Scientist: The target is the calponin-homology (CH) domain of Drosophila melanogaster protein sickie: RDYAEIYTDWANYYLERAKSKRKVTDLSADCRDGLLLAEVIEAVTSFKVPDLVKKPKNQQQMFDNVNSCLHVLRSQSVGGLENITTNDICAGRLKAVLALFFALSRFKQ

The starting nanobody, numbered sequentially along its chain, is: QGQLVESGGGLVQPGGSLRLSCADAGDISNYLYMAWYRQAPGKERELVARIFSDGITSYADFVKGRFTISRDNAKSTLYLQMNSLKPEDTAMYYCARVVVLRGGPTYYYWGQGTRVTVSA

Predicted starting complex, target first:
Amino acid sequence: RDYAEIYTDWANYYLERAKSKRKVTDLSADCRDGLLLAEVIEAVTSFKVPDLVKKPKNQQQMFDNVNSCLHVLRSQSVGGLENITTNDICAGRLKAVLALFFALSRFKQ
Amino acid sequence: QGQLVESGGGLVQPGGSLRLSCADAGDISNYLYMAWYRQAPGKERELVARIFSDGITSYADFVKGRFTISRDNAKSTLYLQMNSLKPEDTAMYYCARVVVLRGGPTYYYWGQGTRVTVSA
């Protein structure tokens, strides 16, 4: 099993427990709008990401959502986020997404 | 009321400018972002602009480059420069410090608001 599959199952476990209407099917692609990522963050950590654009219509709105997610995590001292940029997540770059989920899973433990 | 005090509102003609100020006596290192919200009569309070603790800014779509949020850390003051004002900008404008506590909910620490009226 690869780490994308592991973190997909991990995220879906928490989303189901939180009764989310969303399911991760492609980890890096599904994080690009920031809304699924915000739901995962809340389901795993209880950190609520405020002021999300709920129906993003362009890349800037998706960027604002992802940026809020990363800033919430950094403000809560989640380590391992130093080399992860909002742009990387919005671009669906798998290495950055995996680093993000590694940081989340380590924080949860 | 909280630690946030807004000023600078007033009556202005369409196309005019105002600069809102928000004095913040709180610990600025312990927040997610500071922001301006507005609420027109009969409408829900909506985000206008925010500035994260690291200086990154974002704006609501309706701003369209007309407003600029900034913070003077030495004065612990948040600003909203409002240019090219339109009648639809008429609202109470609120300053907020937005904090997410570890393991807890999001907290909004609101000011009292300052009124902006844009009319001929």

Colleague: All structures and binding effects here are computed, so they are plausible guesses rather than measurements.

Scientist: What do the binder substitutions Y59N and Y108F together do to complex formation?

Colleague: It is predicted to be disfavoured, so the starting design remains the parent. Y59 in CDR2 only grazes target D64, while Y108 in CDR3 hydrogen-bonds to target D51. Phenylalanine lacks the hydroxyl for that bond, but the variant has no reliable pose, and this trial cannot separate the substitutions.

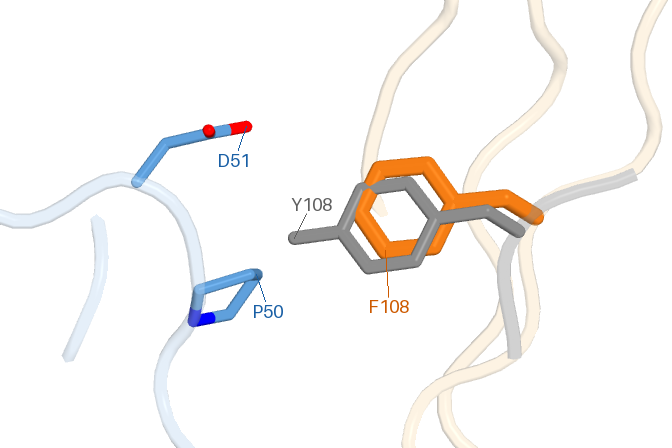
Y108F beside target P50 and D51, with the old side chain gray, the new one orange and target residues blue. Dashes in these pictures mark polar contacts in a single prediction; a bond that most other predictions lack is treated as absent in the text.

Scientist: So if I introduce I56T, does binding go down?

Colleague: No, predicted binding goes up, and this becomes the parent. Either side chain at this CDR2 position only brushes target N67 and H71, but binder S58 now rests against target D64. A smaller, polar residue may suit these polar neighbours better.

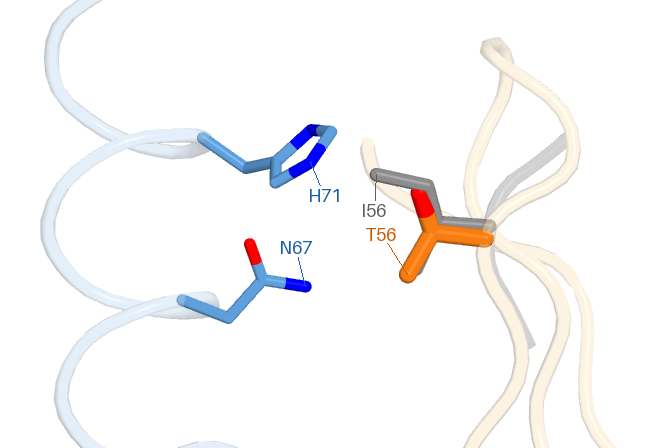
I56T near target N67 and H71.

Scientist: Would F52P with G104E tighten or loosen the grip on the target?

Colleague: Loosen it greatly, by the prediction. F52 in CDR2 lies against target S68 and H71, whereas G104 in CDR3 hardly reaches target S46. The variant cannot be placed confidently. Losing the ring could matter, as could restricting either loop or adding a charge. Neither substitution is kept.

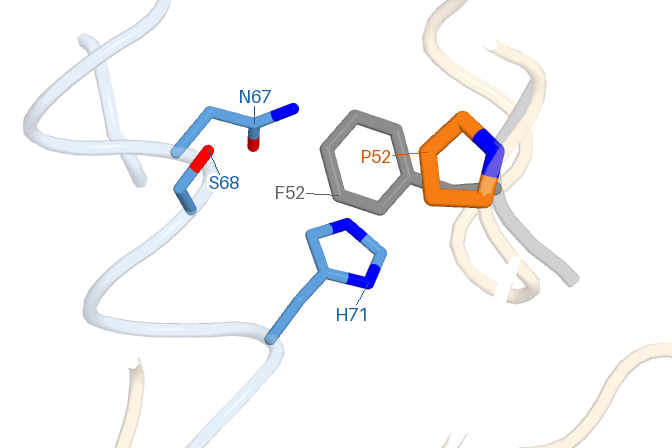
F52P laid onto the parent's pose, near target N67, S68 and H71.

Scientist: True or false: with V100L, the binder no longer binds as well as the parent.

Colleague: False; it is expected to bind about as well, and valine stays. V100 in CDR3 contacts target P50, while leucine instead reaches target F47, V72 and Q76. Both make a backbone hydrogen bond to Q76, so the substitution seems to exchange comparable packing around an unchanged anchor.

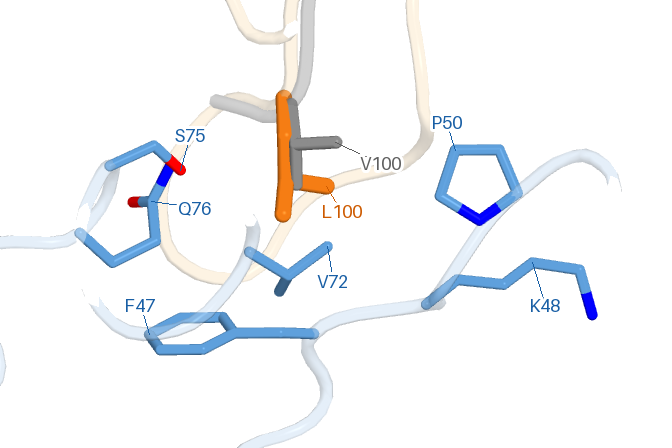
V100L among target F47, P50, V72 and Q76.

Scientist: Summarise the binding consequence of D54P.

Colleague: Sharply reduced binding is predicted, so aspartate stays. D54 in CDR2 sits against target H71 and hydrogen-bonds to it. Proline removes the carboxylate and constrains the backbone, either of which might explain why no dependable pose emerges.

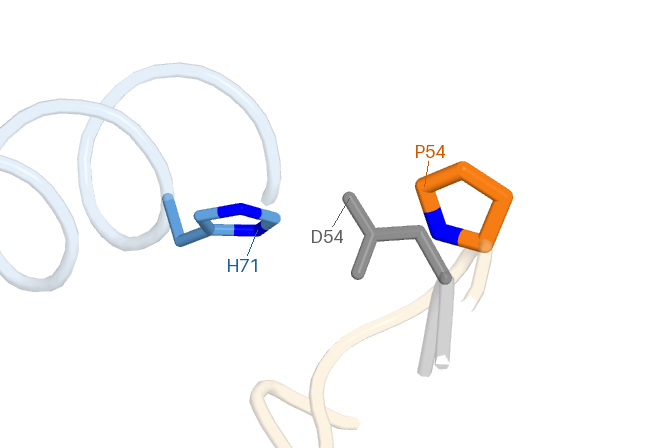
D54P beside target H71.

Scientist: Hypothetically, would F52G make this binder worse or better?

Colleague: Far worse, as modelled, and the parent stands. Glycine leaves no side chain to cover target S68 and H71, and it makes the loop more flexible. The binder's placement becomes uncertain. With no accompanying substitution, this suggests that the phenylalanine side chain matters.

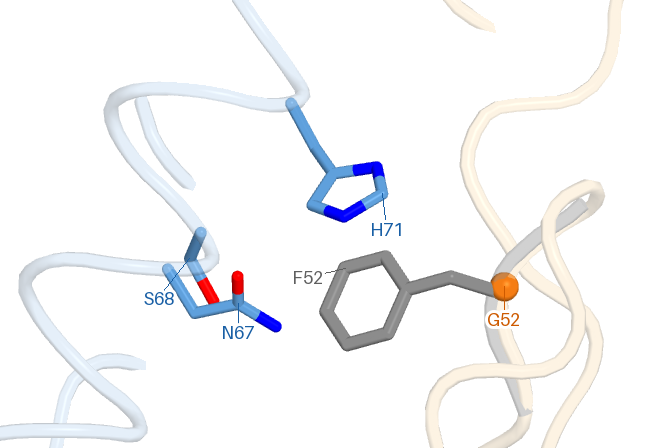
F52G superimposed on the parent's pose, with target N67, S68 and H71.

Scientist: Predict the effect of L32F on complex formation.

Colleague: It is predicted to be strongly disfavoured, so leucine is retained. L32 in CDR1 nestles among target P50, H71 and V72. Phenylalanine is also hydrophobic, yet gives no trustworthy pose. Its larger, rigid ring probably fits poorly where the branched leucine sits.

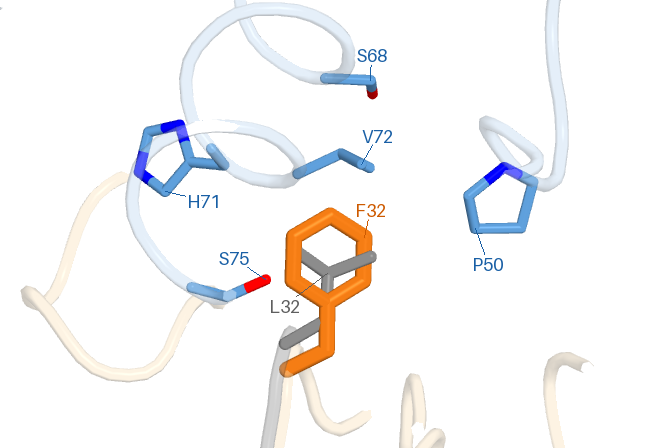
L32F among target P50, H71 and V72.

Scientist: If I introduce R102A, does binding drop?

Colleague: No, predicted binding holds roughly steady, and the parent is unchanged. R102 in CDR3 leans on target F107 and forms hydrogen bonds with target Q76 involving each residue's backbone. Alanine merely skims Q76. Those arginine contacts apparently add little overall, perhaps because immobilising a long, flexible side chain has its own cost.

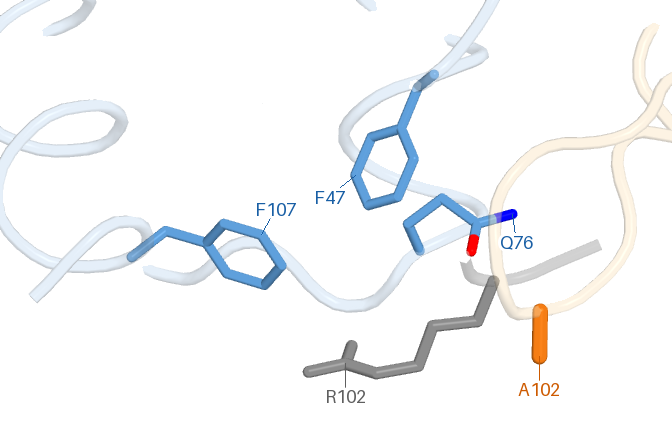
R102A near target F47, Q76 and F107.

Scientist: Would F52T tighten or loosen the grip?

Colleague: It is expected to loosen it severely, so it is dropped. No convincing pose replaces the one with F52 against target S68 and H71. Threonine's short, branched side chain presumably cannot supply the broad, flat surface that a ring offers this helix.

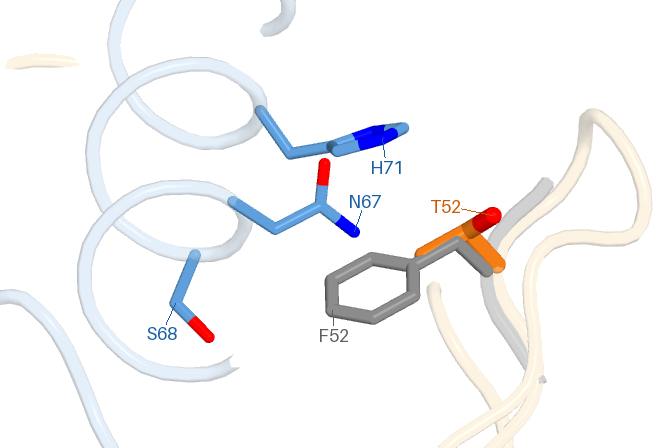
F52T overlaid on the parent's pose, beside target N67, S68 and H71.

Scientist: True or false: with D54L, the binder binds less well than the parent.

Colleague: True, much less well in the prediction, so D54 remains. Leucine branches much as aspartate does, but its side chain cannot hydrogen-bond to target H71. The variant has no settled placement. Since proline fails too, the shared loss of the polar group is a likelier cause than backbone rigidity alone.

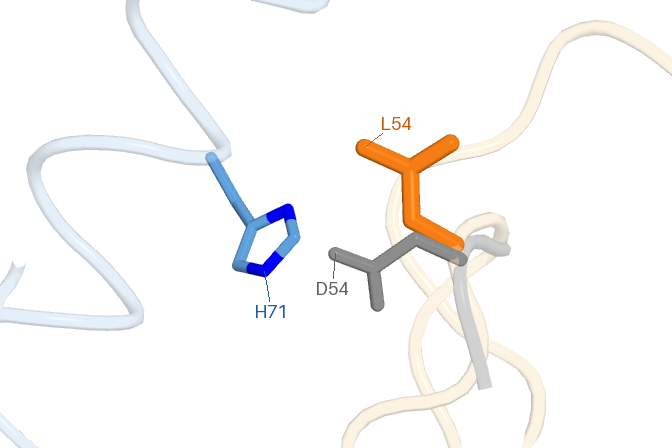
D54L next to target H71.

Scientist: Sum up what G103I with T106Y does to binding.

Colleague: Reduced binding is predicted, and neither CDR3 substitution is carried forward. G103 lightly touches target F47 and Q76, while isoleucine finds no consistent contact. T106 rests on target P50, and tyrosine extends that packing to target K48. The extra bulk may disturb the loop, though the contacts do not show which substitution is responsible.

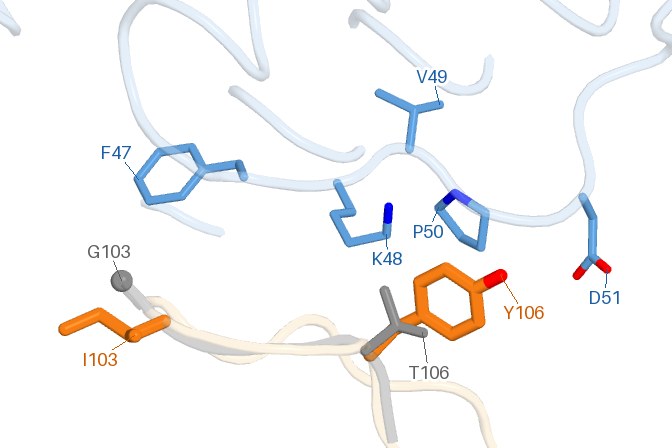
T106Y and G103I near target F47, K48 and P50.

Scientist: Hypothetically, would D54Y make binding worse or better?

Colleague: Much worse, as computed, with no reliable pose, so the parent stays. Tyrosine can form hydrogen bonds, but it is uncharged and its hydroxyl lies much farther from the backbone. Target H71 seems to favour the short, acidic partner it has in D54.

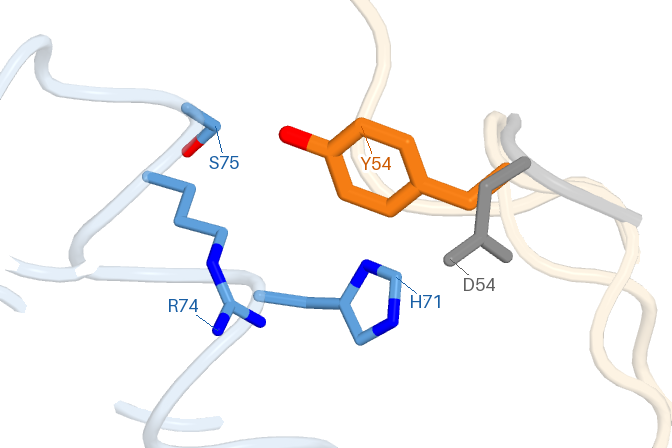
D54Y laid onto the parent's pose, near target H71, R74 and S75.

Scientist: Predict the outcome of V100G with R102H for complex formation.

Colleague: It is predicted to be disfavoured, so both are set aside. Glycine keeps the backbone hydrogen bond to target Q76 but loses valine's packing against target P50. Histidine, like arginine, bonds to Q76 and contacts target F107. Binder L101 and G103 gain backbone bonds to Q76, and binder T106 bonds to the backbone of target K48, while binder D54 loses its packing against target H71. The added bonds may not repay the lost packing, but neither substitution can be singled out.

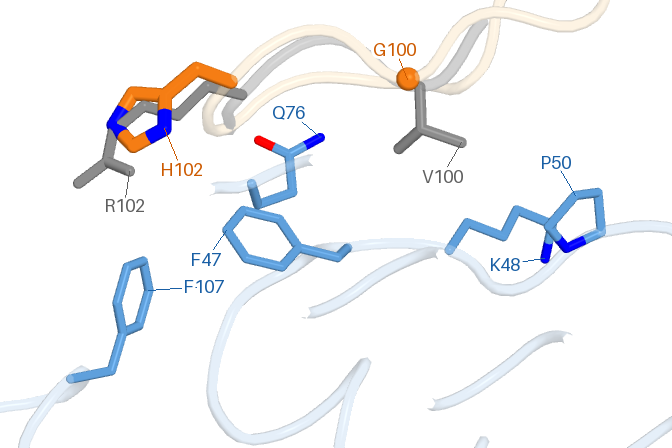
R102H and V100G among target F47, P50, Q76 and F107.

Scientist: So if I introduce R50H, does binding go down?

Colleague: Yes, predicted binding drops steeply, and arginine is kept. R50 in CDR2 hydrogen-bonds to target S68, whereas the histidine variant cannot be positioned with confidence. Histidine is shorter and mostly neutral, so lost reach or lost charge could be responsible.

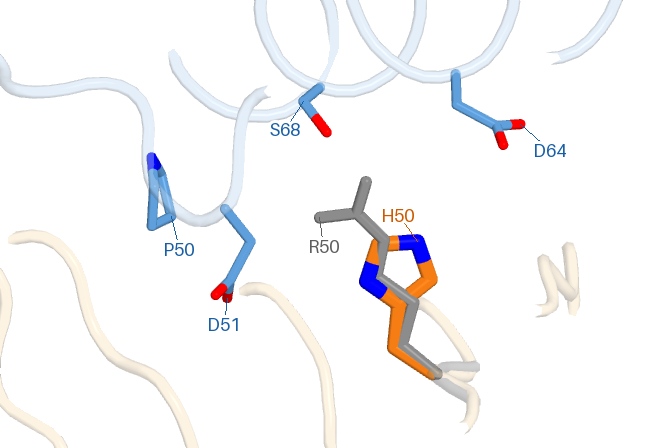
R50H near target D51, D64 and S68.

Scientist: Would L32Y tighten or loosen the hold on the target?

Colleague: Loosen it drastically, the prediction says, so L32 stays. Leucine's fit against target P50, H71 and V72 gives way to an uncertain pose. Tyrosine and phenylalanine both fare badly, which points to the ring's size or shape more than the hydroxyl.

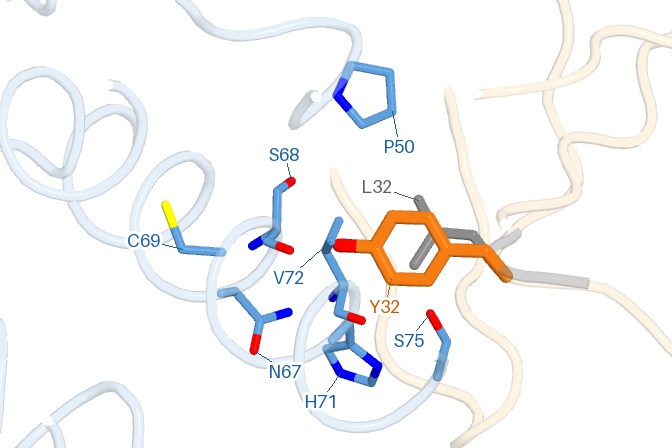
L32Y superimposed on the parent's pose, among target P50, H71 and V72.

Scientist: True or false: with G103S and Y107K, the binder no longer binds as well as the parent.

Colleague: False; it is predicted to bind better and becomes the parent. Serine gives up glycine's faint contact with target F47 and Q76, and binder position 107 has no lasting contact before or after. However, binder V100 gains packing against F47 and Q76, and T106 gains a hydrogen bond to the backbone of target K48, while binder S58 loses its packing against target D64. The pair may help indirectly by reseating CDR3, though their separate contributions are unknown.

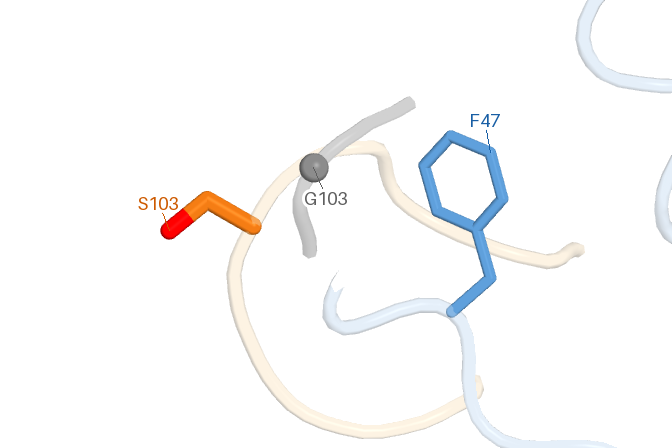
G103S near target F47.

Scientist: Summarise the binding consequence of Y108F alone.

Colleague: Greatly reduced binding is predicted, so tyrosine remains. In this background, either ring only grazes target P50 and D51. Binder V100 loses its packing against target F47, while binder R50, S58 and R102 gain contacts with target D51, D64 and Q76, respectively. These shifts do not readily explain so large a loss. The hydroxyl seems to matter, possibly through the bond to D51 seen in the starting design.

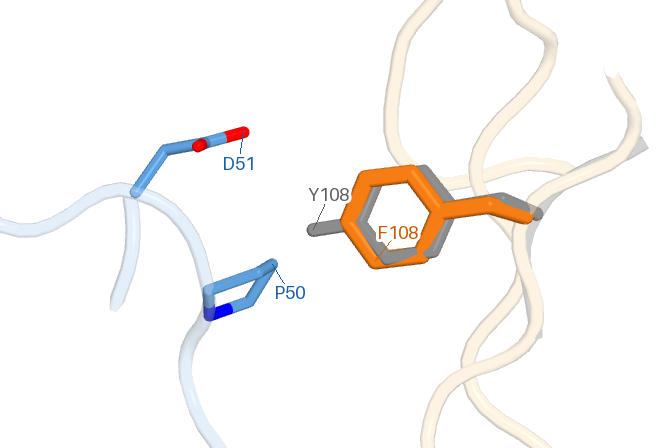
Y108F beside target P50 and D51.

Scientist: Hypothetically, would F52Y make this binder worse or better?

Colleague: Better, as modelled, and it is carried forward. Tyrosine preserves the ring's packing against target S68 and H71, which proline, glycine and threonine presumably cannot match. Binder T56 gains a hydrogen bond to H71, while binder R50 loses its bond to S68. The benefit may come from a small rearrangement of CDR2.

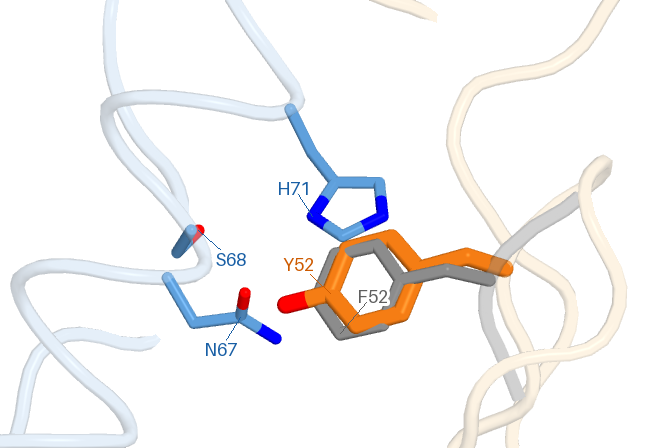
F52Y beside target N67, S68 and H71.

Scientist: Which design is best overall?

Colleague: The one combining F52Y, I56T, G103S and Y107K. It is predicted to bind far better than the start, with a confidently modelled interface. Its sequence is: QGQLVESGGGLVQPGGSLRLSCADAGDISNYLYMAWYRQAPGKERELVARIYSDGTTSYADFVKGRFTISRDNAKSTLYLQMNSLKPEDTAMYYCARVVVLRSGPTKYYWGQGTRVTVSA

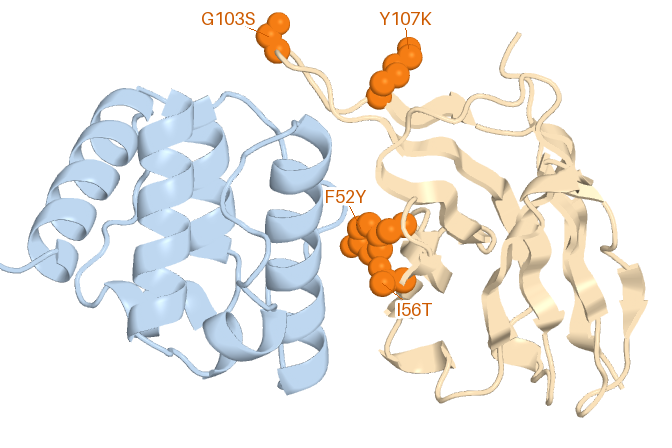
The whole final complex, with the target pale blue, the binder pale orange and side chains that differ from the start as orange spheres.

Scientist: What does this target want from a binder?

Colleague: Around target H71, the predictions favour an aliphatic leucine at binder position 32, an aromatic ring at 52, preferably tyrosine, a short, acidic aspartate at 54 and a small, polar threonine at 56. Arginine is preferred to histidine at binder position 50, although its bond to target S68 appears dispensable.

On the target's loop, D51 takes hydrogen bonds from binder Y33, Y37 and Y108. Of these, only Y108 is varied, and the predictions favour keeping its hydroxyl. Binder V100 supplies hydrophobic packing and a backbone bond to target Q76, while binder T106 holds the backbone of target K48. CDR3 allows some latitude: leucine at 100 or alanine at 102 is tolerated, and S103 with K107 is favoured as a pair.

In the binder, the predictions argue against aromatic bulk at 32, removing the ring at 52, and proline or large side chains at 54. They also disfavour G103I with T106Y and V100G with R102H, even though both pairs create new contacts.